# Antibody variants against an HPt domain-containing protein

The target is a histidine phosphotransfer (HPt) domain-containing protein from Negativicutes, possibly represented here by a single domain. Its site is mostly helical, with contributions from a short strand and the N-terminus.

Target sequence: MTVYRIQIDQELADLIPGFMENRNSDIIQLTAALQQEDYAKIMVVGHTLKGIGGGYGFPVITDLGAAIEQAAKDQDIDKAYELVAELKAYLQSVEIVYE

Starting antibody Fv: VH: QVQLVQSGAEVKKPGASVKVSCKGSGYFFKNFYIHWVRQAPGQRLEWIGEIDPPKGSTKYNQKFKGRVTLTVDISASTAYMELSSLRSEDTAVYYCAREDIWSSLPNSLDIWGQGTLVTVSS VL: DVVMTQSPLSLPVTPGEPASISCRSSQSLLNELGQNFLNWYLQKPGQSPQLLIYGASNRASGVPDRFSGSGSGTDFTLKISRVEAEDVGVYYCMQLLHKPLTFGQGTKVEIK

In silico complex, binder last:
Amino acid sequence: MTVYRIQIDQELADLIPGFMENRNSDIIQLTAALQQEDYAKIMVVGHTLKGIGGGYGFPVITDLGAAIEQAAKDQDIDKAYELVAELKAYLQSVEIVYE
Amino acid sequence: QVQLVQSGAEVKKPGASVKVSCKGSGYFFKNFYIHWVRQAPGQRLEWIGEIDPPKGSTKYNQKFKGRVTLTVDISASTAYMELSSLRSEDTAVYYCAREDIWSSLPNSLDIWGQGTLVTVSS
Amino acid sequence: DVVMTQSPLSLPVTPGEPASISCRSSQSLLNELGQNFLNWYLQKPGQSPQLLIYGASNRASGVPDRFSGSGSGTDFTLKISRVEAEDVGVYYCMQLLHKPLTFGQGTKVEIK
Repeated sequence: MTVYRIQIDQELADLIPGFMENRNSDIIQLTAALQQEDYAKIMVVGHTLKGIGGGYGFPVITDLGAAIEQAAKDQDIDKAYELVAELKAYLQSVEIVYE
Repeated sequence: QVQLVQSGAEVKKPGASVKVSCKGSGYFFKNFYIHWVRQAPGQRLEWIGEIDPPKGSTKYNQKFKGRVTLTVDISASTAYMELSSLRSEDTAVYYCAREDIWSSLPNSLDIWGQGTLVTVSS
Repeated sequence: DVVMTQSPLSLPVTPGEPASISCRSSQSLLNELGQNFLNWYLQKPGQSPQLLIYGASNRASGVPDRFSGSGSGTDFTLKISRVEAEDVGVYYCMQLLHKPLTFGQGTKVEIK
């Protein structure tokens, strides 16, 4: 598994455990939505990921969120599966370094 | 029923190549990574590599550098492992295994093929 | 490579008795999501490995509740509360956080 080292402002340290736990929930919700082909749900979660990626300094989450949202708009279920798999792999490989 | 069915046993001479197939059924083959693992007689399990069926992207154990190639045929729901320049120490049972990235958190290798014995002898 | 070390390597048991197997990794298997990337397998004689435990503590589908896993980071334990004759075989821990994936030496459980 490739390791992605992310530097996070020490001021955000108290928020990171909750932030990361919410990403587990996002993976669970996206997985269920994929199985149901619930494009509206996929779109909403993708949109949220796009927004919070920038706020916490995770450009990969921003990019994947935008791509997931677009795949849902296109109703491209195969692309949506691919992108959610990439998101899961990224999130599982993140290492956080506080500055 | 979810299963992986592998090709039959092979006997090879040193220097030859072997290609083992692994056919998946009972699930959406393209949504799951396929791993290859081997077990020499009396030895622990040893990871060979993995392949992502939609992209065809691979990662290999460096121990096998340059000798292993993993491929997939999505239309046939079949993964392949080719090992070249065979040596006697490559005698082992070769397994394919599915990585479940969807119903377990974290991931697991949940379904294994029956194994393919490859014997390398002069 | 991450080294996985099991103890004991041989475990003779009397049917109905508990069994405990230790697995130690040379690197932490815990990621930033709080997940432990540690699986347990049973390889019965003449069979392929079968998944017992994933994520250190989660039983795979169809695995009896006499099997349980615990531990975090570098130290993990598999317990069998009451060993049955069908539980004989070699038990392996495996880590899948770091590449290459690596397995323990195996613990051979047999009826004495």

HC and LC mark the binder's heavy and light chains, each numbered sequentially rather than by an antibody scheme. Every trial edits the baseline, meaning the best design so far. All structures and outcomes below are predictions from a structural model, plausible but not verified by measurement.

## Trial 1: LC p.Leu33Pro and LC p.Leu97Gln

The interaction between the target and the LC p.Leu33Pro, LC p.Leu97Gln variant is predicted to suffer. In the baseline, LC Leu33 in CDR-L1 rests against target Met20, Leu91 and Gln92, and its backbone hydrogen-bonds to Asn24. LC Leu97 in CDR-L3 only grazes the target. The variant cannot be placed reliably, so distortion of CDR-L1 by proline is just one possible cause.

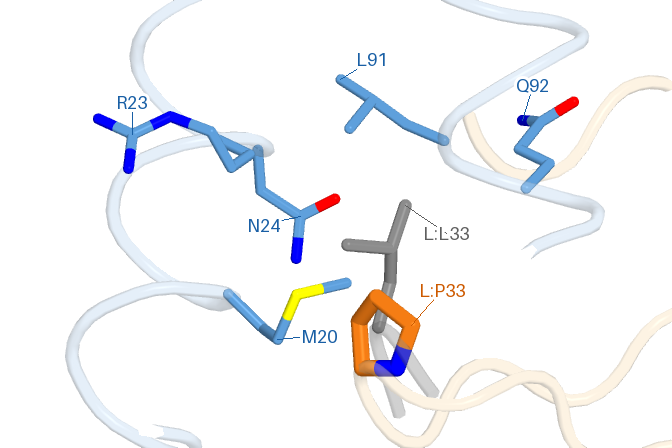
LC p.Leu33Pro, overlaid on the baseline pose near target Met20, Asn24, Leu91 and Gln92, with the old side chain gray, the new one orange and target residues blue. Here and below, any dashes link polar atoms that lie close in one sampled model; the text counts only contacts that most of the models share.

## Trial 2: HC p.Asn107Asp and LC p.Asn31Gln

Should HC p.Asn107Asp and LC p.Asn31Gln be made, recognition of the target is expected to deteriorate. HC Asn107 in CDR-H3 hydrogen-bonds to target Lys88, and LC Asn31 in CDR-L1 to the backbone of target Gln92. Aspartate might seem a good partner for lysine, but the added charge or the longer glutamine could upset these bonds. The new contacts are uncertain.

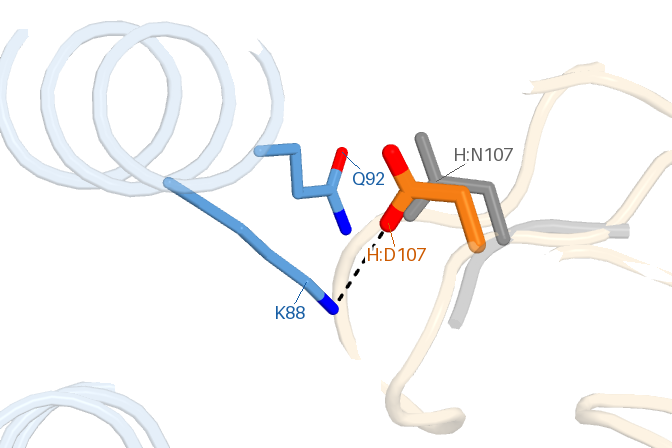
HC p.Asn107Asp beside target Lys88 and Gln92.

## Trial 3: HC p.Asn107Asp and LC p.Glu32Arg

Assuming the binder acquires HC p.Asn107Asp and LC p.Glu32Arg, the complex is predicted to be less stable. LC Glu32 in CDR-L1 lies against target Ile96 in the strand and hydrogen-bonds to its backbone. Arginine reverses the charge there, while aspartate again replaces the partner of target Lys88. No dependable structure emerges, and the recurring aspartate is suspect but never tested alone.

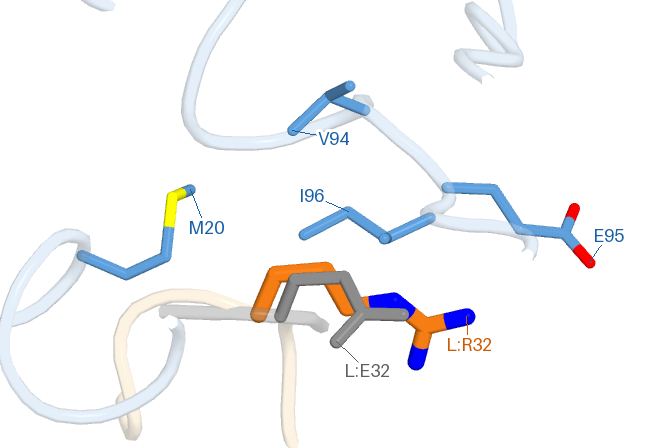
LC p.Glu32Arg beside target Met20, Val94, Glu95 and Ile96.

## Trial 4: HC p.Asn31Tyr and LC p.Lys99Glu

All told, the HC p.Asn31Tyr, LC p.Lys99Glu variant is predicted to bind more strongly. HC Asn31 in CDR-H1 hardly reaches target Tyr81, whereas tyrosine lies against that ring and hydrogen-bonds to target Asp78. In CDR-L3, LC Glu99 contacts target Met1 as lysine did. The contacts suggest that the tyrosine helps, though the edits are not separated. Both enter the baseline.

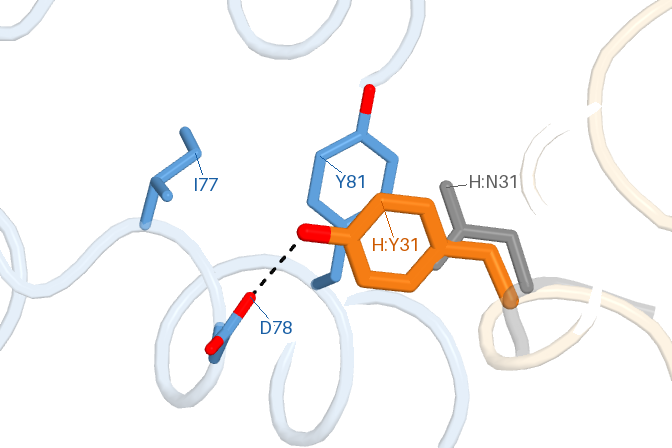
HC p.Asn31Tyr beside target Ile77, Asp78 and Tyr81.

## Trial 5: HC p.Tyr31Phe and LC p.Leu33Val

With HC p.Tyr31Phe and LC p.Leu33Val, the modelled interaction suffers greatly. Phenylalanine lacks the hydroxyl that HC Tyr31 offers target Asp78, and valine may be too short to reach target Met20 and Leu91 as leucine does. Both explanations are inferences from the baseline, because the variant's position on the target is unresolved.

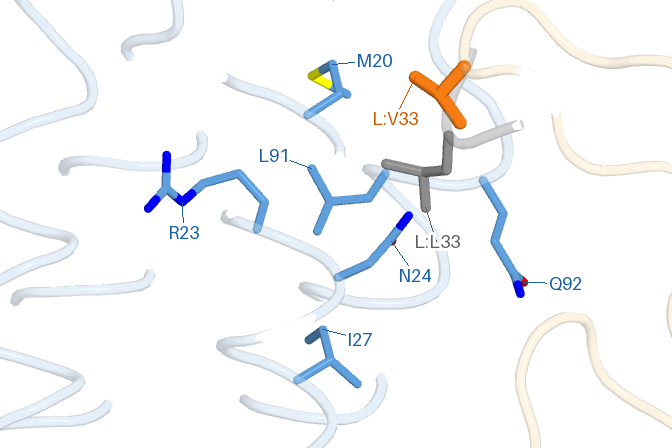
LC p.Leu33Val near target Met20, Asn24, Leu91 and Gln92.

## Trial 6: LC p.Leu33Asp and LC p.Leu97Phe

Should LC p.Leu33Asp and LC p.Leu97Phe be made, predicted recognition deteriorates sharply. Aspartate would bring a charge against the nonpolar target Met20 and Leu91, which is usually costly. LC Leu97 shares a backbone-to-backbone hydrogen bond with target Met1 in this baseline, and a bulky ring might displace it. There is no trustworthy model of the complex to check either idea.

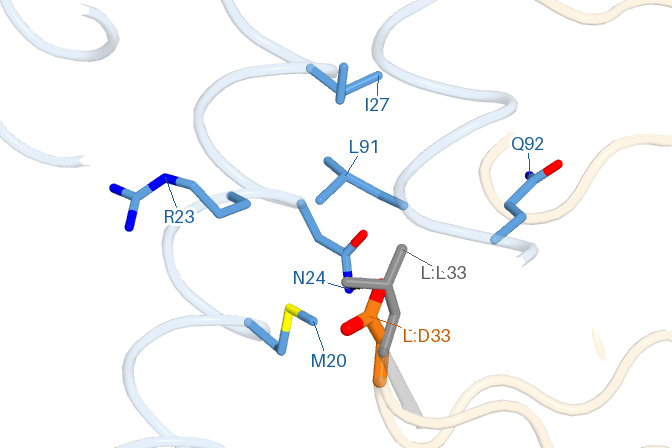
LC p.Leu33Asp near target Met20, Arg23, Leu91 and Gln92.

## Trial 7: HC p.Asp52Phe and HC p.Pro54Leu

Assuming the binder acquires HC p.Asp52Phe and HC p.Pro54Leu, the complex is expected to be far more stable. Neither original CDR-H2 residue keeps a steady hold on the target. Now HC Phe52 covers target Ala85, and HC Leu54 lies along Asp78, Tyr81 and Glu82 on the same helix. Alanine's small side chain plausibly leaves room for a ring, and leucine can meet the nonpolar parts of even acidic residues.

HC Tyr31 also settles against target Asp78 and HC Ile101 against Ala85, while HC Asn107 gains a hydrogen bond to target Gln92. HC Leu105 loses contact with target Asn24. The edits share the credit, and both are carried forward.

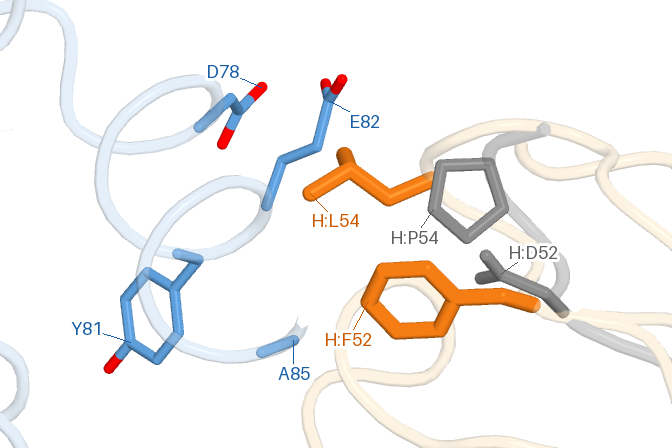
HC p.Pro54Leu and HC p.Asp52Phe beside target Asp78, Tyr81, Glu82 and Ala85.

## Trial 8: HC p.Pro106Val

All told, the HC p.Pro106Val variant is computed to bind more strongly. The CDR-H3 proline has no lasting target contact and valine only brushes target Lys88, so direct contact explains little. Replacing proline may let the loop adjust, since neighboring HC Leu105 now reaches target Asn24 and Ile27. HC Lys30 also packs against target Asp78, while LC Leu33 loses its backbone bond to Asn24. The edit joins the baseline.

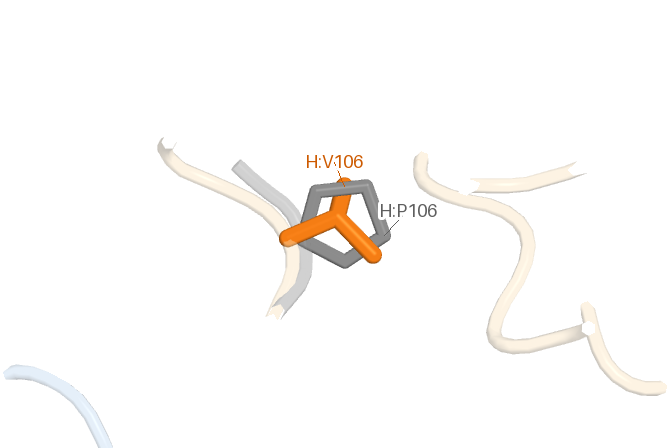
HC p.Pro106Val, with no target residue near enough to be drawn.

## Trial 9: LC p.Leu33His and LC p.Glu99Phe

The interaction between the target and the LC p.Leu33His, LC p.Glu99Phe variant is predicted to suffer. Histidine stays against target Met20 and Leu91 and hydrogen-bonds to Asn24 and the Leu91 backbone, but leaves Gln92. Phenylalanine still meets target Met1 but lacks the hydrogen bond that LC Glu99 now makes to Thr2. Other contacts slip, including HC Phe52 on target Ala85 and LC Glu32's packing on Ile96. The new polar bonds apparently do not repay these losses.

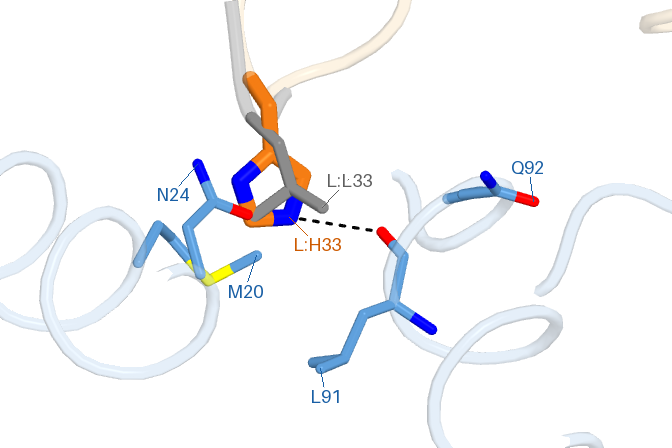
LC p.Leu33His beside target Met20, Asn24, Leu91 and Gln92.

## Trial 10: HC p.Trp102Phe and LC p.Gln35Asn

Should HC p.Trp102Phe and LC p.Gln35Asn be made, recognition is expected to deteriorate. HC Trp102 in CDR-H3 bridges target helices through Thr31, Leu34, Tyr81, Val84 and Ala85. Phenylalanine gains a backbone hydrogen bond to target Gln35 but no longer reaches Thr31. In CDR-L1, LC Asn35 preserves the bond to target Asn24, although LC Leu33 shifts from target Gln92 toward Asn24. The smaller ring and this shift may both contribute.

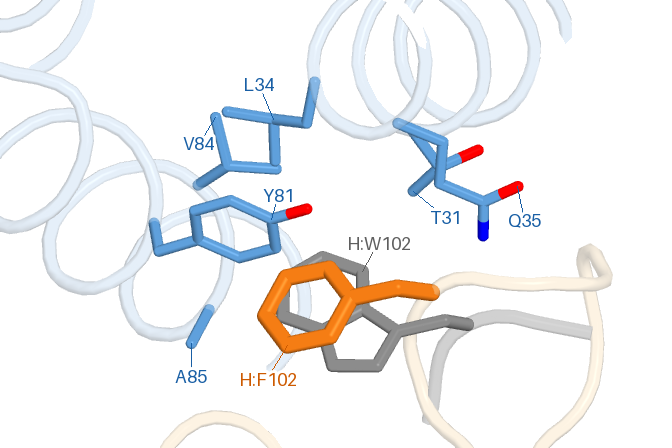
HC p.Trp102Phe among target Thr31, Leu34, Gln35, Tyr81, Val84 and Ala85.

## Trial 11: HC p.Asn107Ile and LC p.Glu99Gly

Assuming the binder acquires HC p.Asn107Ile and LC p.Glu99Gly, the modelled complex is less stable. Isoleucine cannot reproduce asparagine's hydrogen bonds to target Lys88 and Gln92. Glycine loses the bond to target Thr2 and scarcely meets Met1, and LC Leu33 comes away from target Gln92. The missing amide is a plausible cause, though glycine's flexibility may also matter.

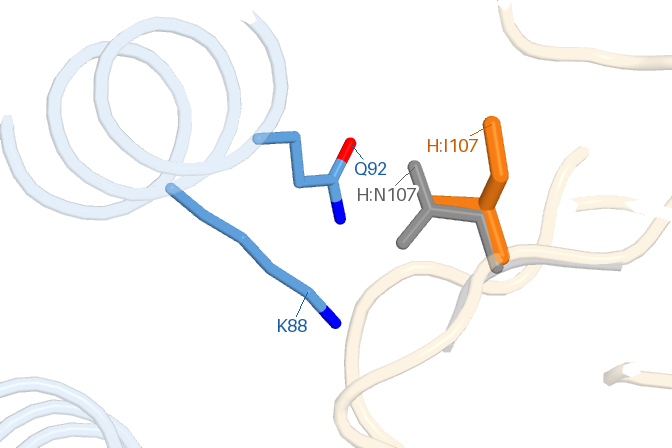
HC p.Asn107Ile beside target Lys88 and Gln92.

## Trial 12: HC p.Trp102Gln and HC p.Leu105Pro

With HC p.Trp102Gln and HC p.Leu105Pro, the predicted interaction suffers severely. Glutamine gains a backbone bond to target Gln35, but of tryptophan's broad footprint it retains only Tyr81. Proline keeps target Ile28 and the backbone bond to Gln92, yet gives up Asn24, Ile27 and the backbone bond to Lys88. HC Ile101 also leaves target Ala85. Stripping so much packing from CDR-H3 probably explains the large decline.

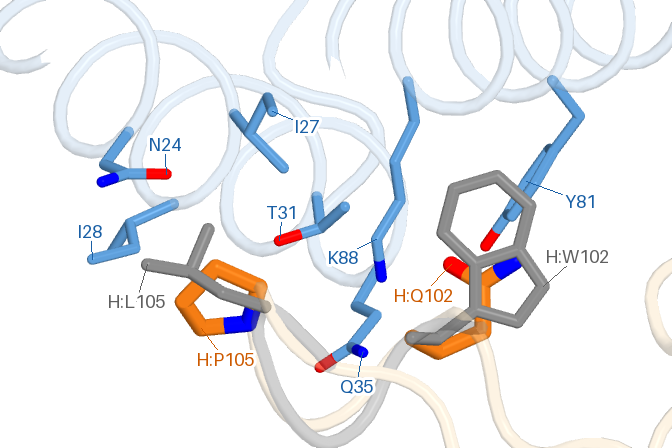
HC p.Trp102Gln and HC p.Leu105Pro near target Asn24, Ile27, Ile28, Gln35, Tyr81 and Lys88.

## Trial 13: LC p.Glu99Ser

All told, the LC p.Glu99Ser variant is predicted to bind about as strongly as the baseline. Serine drops the hydrogen bond to target Thr2 and only skims Met1, and HC Lys30 loses its packing against target Asp78. Because the edit stands alone, it suggests that these N-terminal contacts add little. The baseline keeps glutamate.

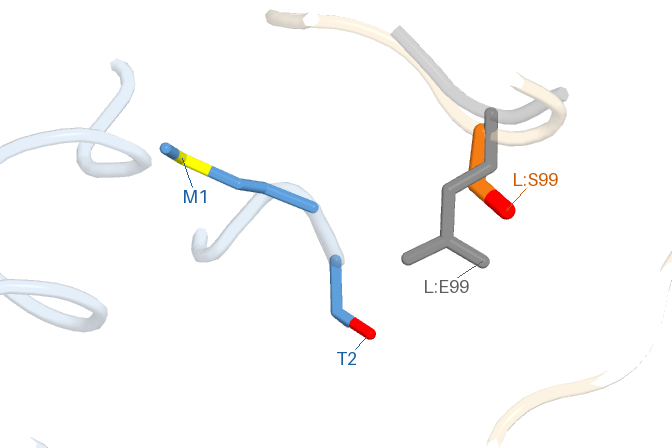
LC p.Glu99Ser beside target Met1 and Thr2.

## Trial 14: HC p.Tyr31Ala and HC p.Leu105Phe

Should HC p.Tyr31Ala and HC p.Leu105Phe be made, computed recognition deteriorates. Alanine still touches target Tyr81, now joined by HC Phe28, but loses target Asp78. HC Phe105 keeps only a backbone bond to target Gln92, without leucine's packing against Asn24, Ile27 and Ile28. That patch seems to require a particular shape as well as hydrophobicity, although either edit could drive the outcome.

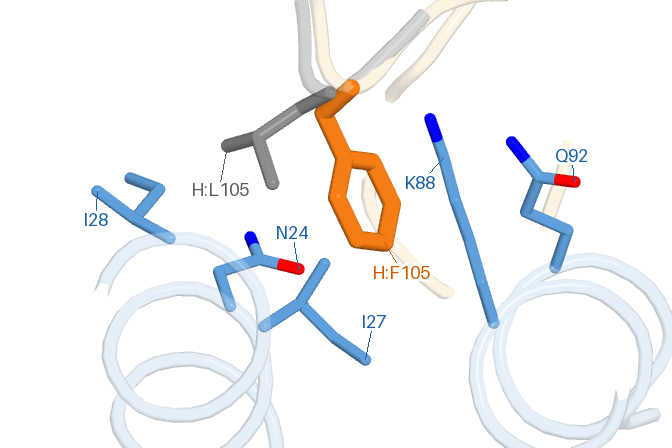
HC p.Leu105Phe near target Asn24, Ile27, Ile28, Lys88 and Gln92.

## Trial 15: HC p.Tyr31Arg and LC p.Glu99Ala

Assuming the binder acquires HC p.Tyr31Arg and LC p.Glu99Ala, the complex is predicted to be about as stable as before. Arginine forms no salt bridge with target Asp78, instead lying against Tyr81 and hydrogen-bonding to it. Alanine makes only glancing contact with target Met1 and loses Thr2, while LC Leu33 gains packing and a backbone bond at target Asn24. Gains and losses may cancel, and the baseline is unchanged.

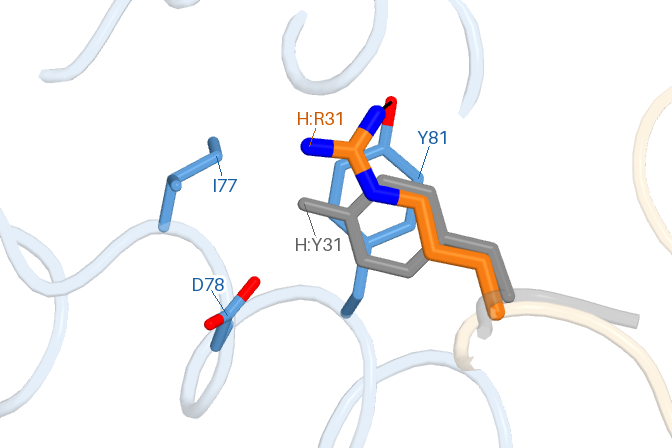
HC p.Tyr31Arg beside target Ile77, Asp78 and Tyr81.

## The design with HC p.Asn31Tyr, p.Asp52Phe, p.Pro54Leu, p.Pro106Val and LC p.Lys99Glu

The best design overall carries the edits from trials 4, 7 and 8. It ranks far above the start in the predictions, and its interface is modelled with confidence.

Final sequence: VH: QVQLVQSGAEVKKPGASVKVSCKGSGYFFKYFYIHWVRQAPGQRLEWIGEIFPLKGSTKYNQKFKGRVTLTVDISASTAYMELSSLRSEDTAVYYCAREDIWSSLVNSLDIWGQGTLVTVSS VL: DVVMTQSPLSLPVTPGEPASISCRSSQSLLNELGQNFLNWYLQKPGQSPQLLIYGASNRASGVPDRFSGSGSGTDFTLKISRVEAEDVGVYYCMQLLHEPLTFGQGTKVEIK

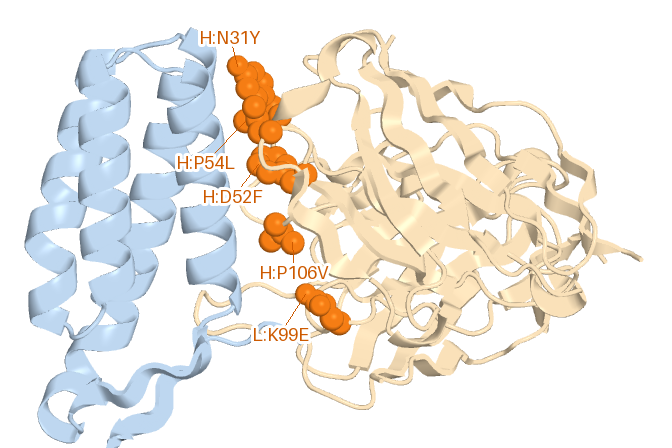
The whole final complex, with the target pale blue, the binder pale orange and side chains that differ from the start as orange spheres.

## What this target wants from a binder

The predictions favor well-fitted nonpolar side chains across the target's helices. HC Trp102 spans the surface from target Thr31 and Leu34 to Tyr81, Val84 and Ala85. Leucines suit HC 105, against target Ile27 and Ile28, and LC 33, against target Met20 and Leu91. HC Phe52 and HC Leu54 together extend coverage from target Asp78 to Ala85. HC 31 appears to suit a large side chain that can both pack and hydrogen-bond, such as tyrosine or arginine. Valine is favored over proline at HC 106, probably through loop shape.

The favored designs also keep polar partners: HC Asn107 for target Lys88 and Gln92, LC Gln35 for target Asn24, and LC Asn31 and LC Glu32 for the target backbone at Gln92 and Ile96. LC 99, by the target's N-terminus, tolerates serine and apparently alanine.

The predictions argue against shrinking HC Trp102, replacing either of the leucines at HC 105 and LC 33, or putting aspartate or isoleucine at HC 107. These cautions all come from paired edits, so the cost of each single substitution remains uncertain.